Mutating a nanobody against an IPExxxVDY family protein

The starting design is a 114-residue nanobody modelled against an IPExxxVDY family protein from a Flavobacteriales bacterium. All structures and binding effects here are computed, not measured, and may be mistaken.

Target sequence: MAKKKILTLDTGFDFILIGISSPLKDYRLCWAINKQCDLKLEREDDLEIWPSGQVASISFSFYTFEDLEDHATFHVIANKSREGWLVAEAREADYFLMIKGHMPRKSLTALISNLKAIPNVLTAYEIDPNKLKSAHNLLI

Starting nanobody: DVQLQESGGGLVQAGGSLRLSCAASGSLINLIATGWWRQAPGKEREFVARIIAGVTIELADSVKGRFTISIDSAENTLALQMNRLKPEDTAVYYCFANKRRIYWGQGTQVTVSS

Predicted structure:
Amino acid sequence: MAKKKILTLDTGFDFILIGISSPLKDYRLCWAINKQCDLKLEREDDLEIWPSGQVASISFSFYTFEDLEDHATFHVIANKSREGWLVAEAREADYFLMIKGHMPRKSLTALISNLKAIPNVLTAYEIDPNKLKSAHNLLI
Amino acid sequence: DVQLQESGGGLVQAGGSLRLSCAASGSLINLIATGWWRQAPGKEREFVARIIAGVTIELADSVKGRFTISIDSAENTLALQMNRLKPEDTAVYYCFANKRRIYWGQGTQVTVSS
């Protein structure tokens, strides 16, 4: 019987993940989030991944706000591009809002409520990244 | 940014073995993927092997059963053990790290003589 070495992930992911369903283009969504949620998201170079079995990378739009006062970093990341999905298991989300660092539960609840209040945001919801096979694409 | 430095390349006879190392300035397990590509003269770059999220290993069909990829967490190095080398394995080998962007090393030459 062949010996099998099982490789496991380290601990859980170090971010909070919010799925956003919206037909808005990335720059419109981020402008609306900035206004509604008092953030300062700015476009950065795209997130790149190599999907399994492919030789070309796929790029997804990527926005960042580093809140030095509250010790939190926010990213808005497109989940879909012309070439495919960043996290295919979560295709109801057109975008993710990822939060690293300090984010109290009350503030998170208020943030999700504010996201839902944006015109043309259909819904926003917290996602457990441990339940997503492709969540490793979010190890940024 | 992730800085990468390959070592361990050289000249080896067919059937021999080499071990490549890649020293990284950042964690090799808390990123999307890390691995190796190669490029032979006059050919396009070719995927060799990668480790996804420090866990899942993918190998090109042409190297399965001959090459082994691993991470040494204590030394923060990526390794490629290459056994039963063939002249077709002759190439410059590049390590890469995929965080938000894809970072490349400078490459190390592997030459397999017949």

Numbering runs sequentially along each chain, with no antibody scheme. The nanobody lays CDR3 along the target's strand around E48. Binder R100 pairs backbones with E48, forms a salt bridge with E44, hydrogen-bonds to the D45 backbone and packs against D45, L47 and F62. Binder R101 forms a salt bridge with D45, and N98 hydrogen-bonds to the E48 backbone.

The target's W50 lies among binder W37, F96, I102 and W104, with its backbone held by binder R50. Nearby, binder E58 hydrogen-bonds to target S52. Binder I32, I52 and A53 rest on the target's helical H136 and N137.

1. The first mutant changes R to N at position 50 and N to T at position 98, and its predicted interaction with the target is greatly weakened. No reliable pose emerges. The original CDR2 arginine and CDR3 asparagine hydrogen-bond to the target backbone at W50 and E48 respectively, and shorter side chains may fall short of either. The starting design remains the running best.

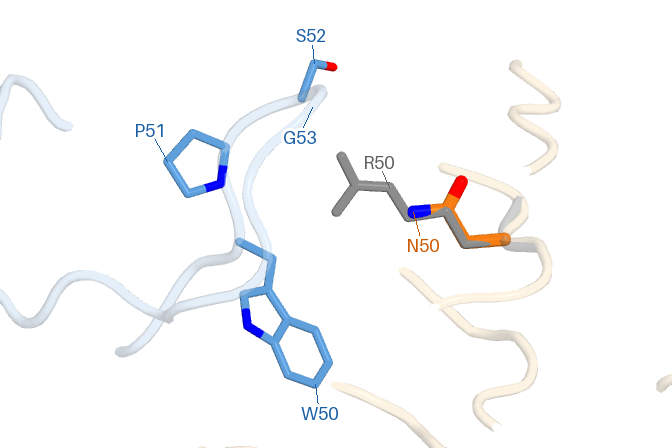
R to N at position 50, laid onto the earlier pose near target W50, P51 and S52, with the old side chain gray, the new one orange and target residues blue. These views use one predicted model apiece and draw its polar contacts as dashes; the discussion ignores those that don't recur across predictions.

2. With K to D at position 99 and R to V at position 100, the mutant is predicted to fare far worse than the running best. It cannot be placed with confidence. Binder K99 only grazes the target, but valine cannot reproduce R100's salt bridge to target E44, and aspartate brings negative charge to an already acidic stretch. Both mutations are dropped.

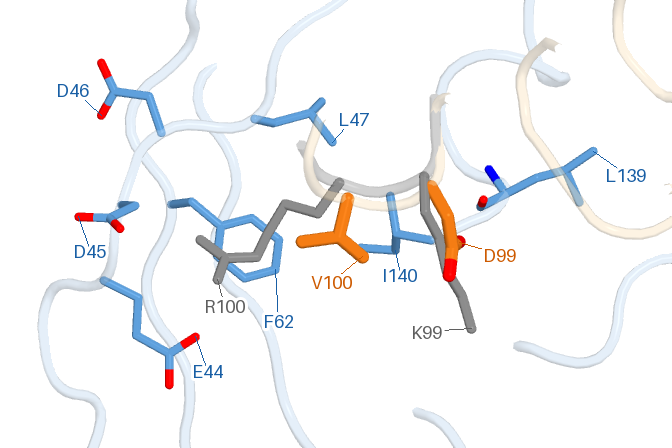
K to D at position 99 and R to V at position 100, laid onto the earlier pose beside target E44, D45, L47 and F62.

3. In predicted binding, I to T at position 29 with L to I at position 31 is an improvement over the running best. Neither CDR1 position does much directly: 29 has no lasting contact, and 31 brushes target L139 before and after. However, binder I32 gains packing and a backbone hydrogen bond with L139, suggesting that the loop settles differently. Both mutations are carried forward.

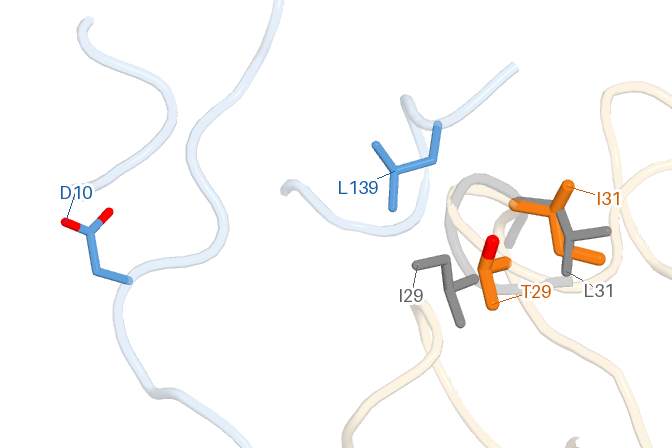
I to T at position 29 and L to I at position 31, with target D10 and L139.

4. Changing N to R at position 98 and R to N at position 100 probably impairs binding severely. The model finds no convincing pose. The swap preserves CDR3's overall charge, so placement seems to matter: position 98 needs to meet the target's E48 backbone, while 100 has to reach E44 and cover L47, F62 and I140. The running best stands.

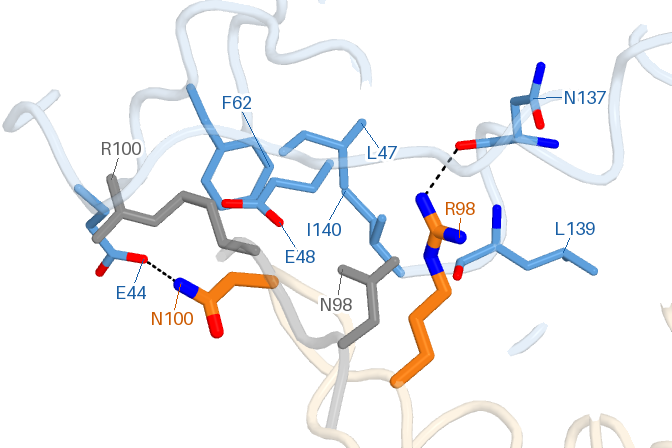
N to R at position 98 and R to N at position 100, with target E44, L47, E48 and F62.

5. In the mutant with I to Y at position 31 and L to D at position 59, the modelled interaction is weakened. Binder D59, in CDR2, gains a backbone hydrogen bond with target K3. But Y31 loses touch with target L139, and binder I32 loses its hydrogen bond there, perhaps because the larger ring shifts CDR1. Neither mutation is kept.

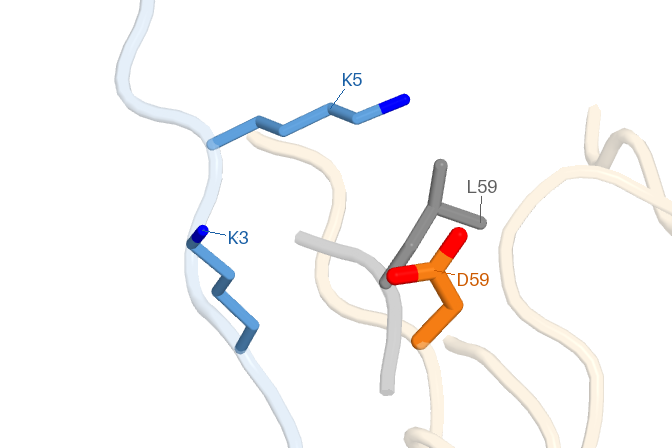
L to D at position 59, with target K3 and K5.

6. L to F at position 59 with R to K at position 100 is predicted to perform about as well as the running best, which stays. Binder F59 gives up a glancing contact with target K3. Lysine, also long and positive, keeps the E44 salt bridge, both hydrogen bonds and the packing on L47 and F62, though not that on D45 and I140.

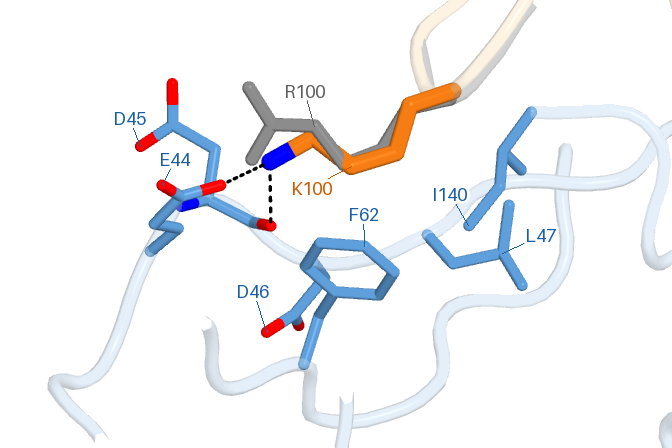
R to K at position 100, with target E44, D45, L47 and F62.

7. For computed binding, V to G at position 55 with I to Y at position 57 is a step backward. Both CDR2 positions skim the target's N-terminal segment. G55 brushes target I6 and L9 instead of L7 and T8, while Y57 loses the light contact with K3 and K5. Binder I32 again loses its hydrogen bond to L139, so the effect may spread beyond CDR2. The pair is discarded.

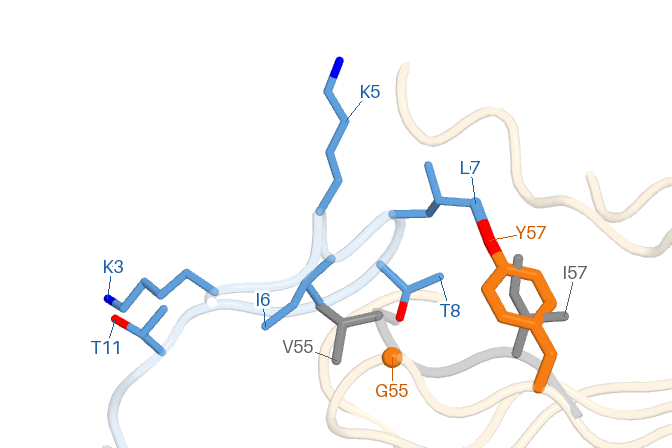
V to G at position 55 and I to Y at position 57, with target K3, K5, I6, L7 and T8.

8. V to D at position 55 with R to I at position 101 is expected to impair binding sharply. No dependable pose is found. Isoleucine cannot make R101's salt bridge with target D45, and aspartate would put a charge beside the target's nonpolar L7. Either could be responsible, and neither is kept.

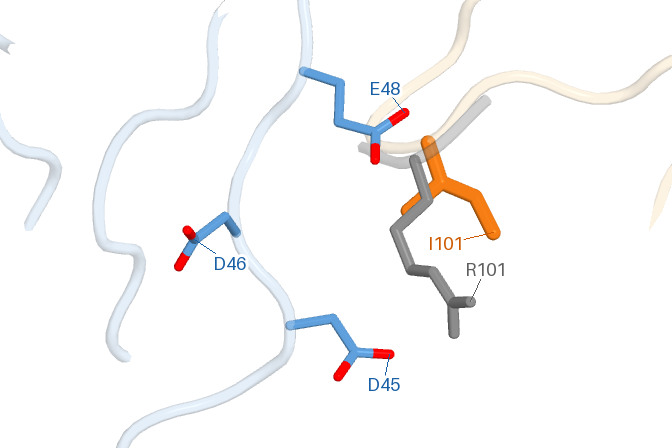
R to I at position 101, with target D45, D46 and E48.

9. With I to M at position 52 and L to A at position 59, the predicted interaction is weakened. Binder I52 packs against target H136, whereas the more flexible methionine makes no steady contact. A59 also loses the faint touch on target K3. The H136 packing looks the larger loss, and the running best is unchanged.

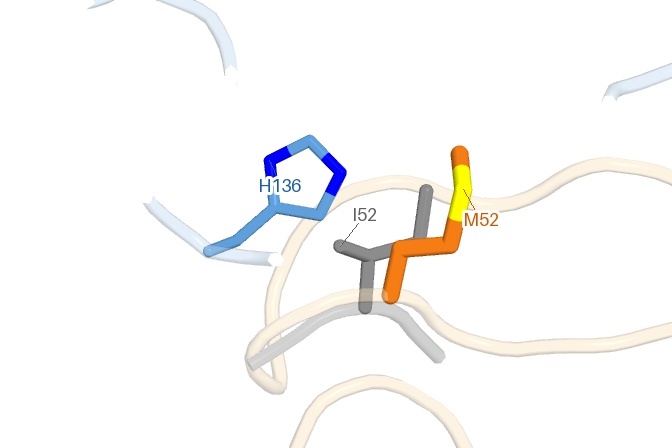
I to M at position 52, with target H136.

10. The mutant carrying L to D at position 59 and R to S at position 100 is computed to be worse than the running best. Serine retains only the packing on target F62, and binder I102 loses its backbone hydrogen bond to E48, as though CDR3 has loosened. Binder K99 picks up target I140, while D59 makes no stable contact this time. Both mutations are set aside.

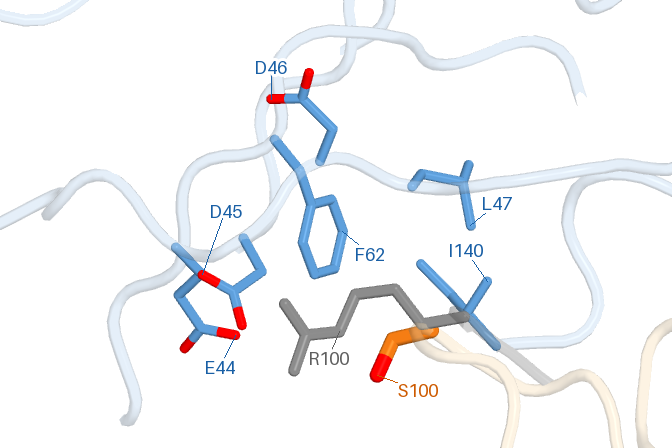
R to S at position 100, with target E44, D45, L47 and F62.

11. I to W at position 52 with R to K at position 100 is a predicted gain over the running best. Binder W52 packs on target H136, and K100 keeps all of the arginine's contacts, although binder W37 loses its packing on the target's V55. A broad indole may cover histidine better than isoleucine does, but neither mutation is tested alone. Both are carried forward.

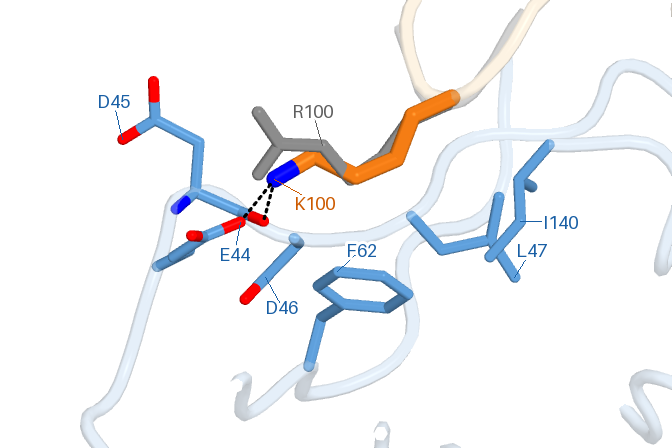
R to K at position 100, with target E44, D45, L47, F62 and I140.

12. I to A at position 31 with K to R at position 100 probably impairs binding. Binder A31 still grazes target L139, while the restored arginine lacks the E44 salt bridge and the packing on D45. Arginine makes both in earlier designs, so any preference for lysine may depend on its surroundings. The running best keeps I31 and K100.

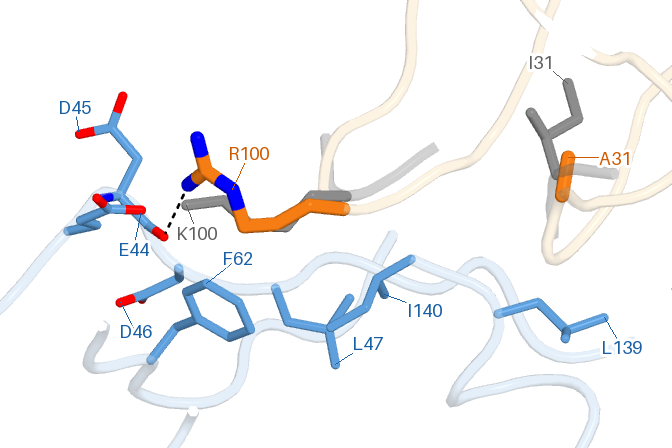
I to A at position 31 and K to R at position 100, with target E44, D45 and L139.

13. In the mutant with I to V at position 31 and I to V at position 102, the modelled interaction is drastically weakened. Its pose is uncertain. Binder I31 only skims target L139, but I102 packs against E48 and W50, where a smaller side chain could leave a gap. The contacts hardly explain so large an effect from two lost methyl groups. Neither mutation is retained.

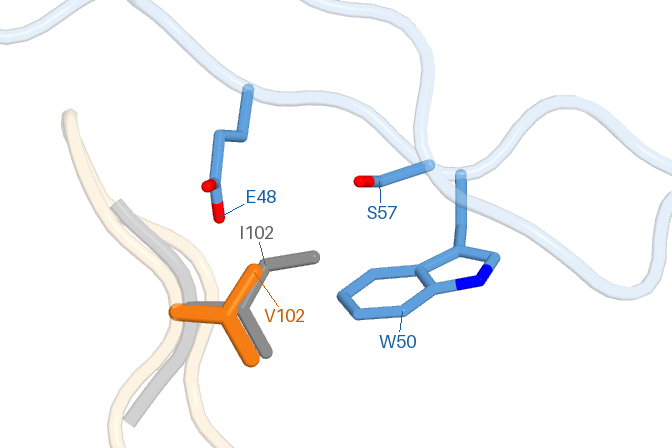
I to V at position 102, with target E48, W50 and S57.

14. I to F at position 32 with R to H at position 101 is predicted to be far worse than the running best. The complex cannot be modelled with confidence. Binder I32 fits against target H136, N137 and L139, where a phenyl ring may be too bulky. Histidine, short and mostly uncharged, is a poor substitute in the salt bridge to target D45. Both are dropped.

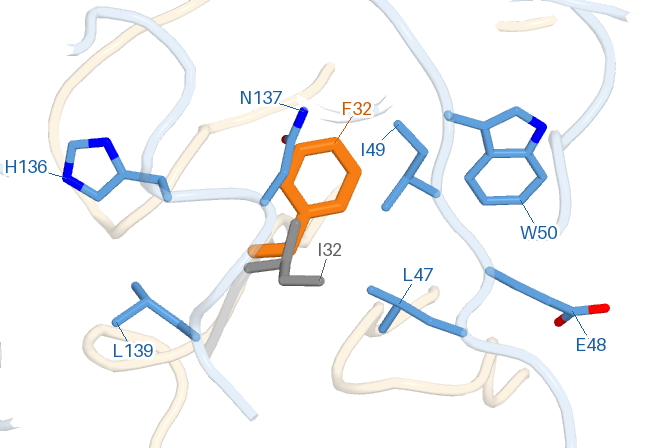
I to F at position 32, with target H136, N137 and L139.

15. In predicted binding, F to M at position 96 with R to K at position 101 is a large improvement. Binder F96 no longer has a steady target contact by this stage, and neither does M96. K101 preserves the salt bridge with target D45. The contacts therefore explain neither the gain nor which mutation supplies it. This mutant becomes the running best.

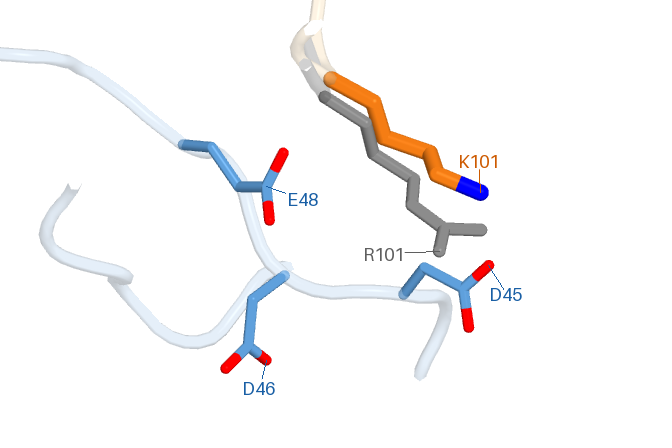
R to K at position 101, with target D45, D46 and E48.

16. E to W at position 58 with N to K at position 98 probably does serious harm to binding. No trustworthy pose remains. Tryptophan removes the carboxylate that hydrogen-bonds to target S52, and lysine replaces the compact amide that meets the E48 backbone, so two polar anchors may be lost together. The running best stands.

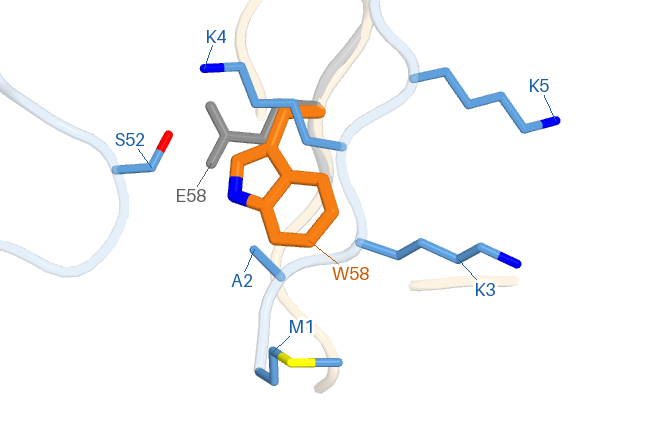
E to W at position 58, laid onto the earlier pose near target K3, K5 and S52.

The best design overall is mutant 15, which has a confidently modelled interface and is predicted to bind far better than the start. It carries T29, I31, W52, M96, K100 and K101.

Final nanobody: DVQLQESGGGLVQAGGSLRLSCAASGSLTNIIATGWWRQAPGKEREFVARIWAGVTIELADSVKGRFTISIDSAENTLALQMNRLKPEDTAVYYCMANKKKIYWGQGTQVTVSS

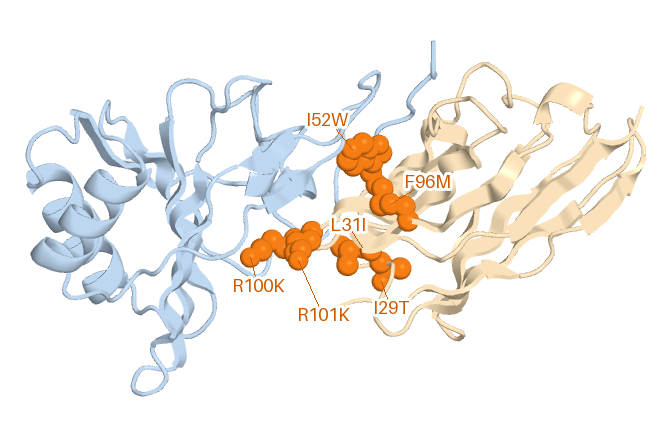
The whole final complex, with the target pale blue, the binder pale orange and side chains that differ from the start as orange spheres.

The predictions favor a CDR3 that pairs with the target backbone at E48 and offers long, positive side chains to the acidic loop beside it. Lysine or arginine suits binder position 100, reaching E44 across L47, F62 and I140, and position 101, meeting D45. The best design has lysine at both. Around target W50, they favor retaining binder W37, I102 and W104 for packing, with R50, E58 and N98 for hydrogen bonds. They also favor binder I32 against target N137 and L139, and tryptophan at 52 against H136.

The changes to avoid are short or uncharged residues at 100 and 101, replacement of N98, a smaller residue at 102 and extra bulk at 32. Every mutant carries two mutations, so these preferences for individual positions remain inferences.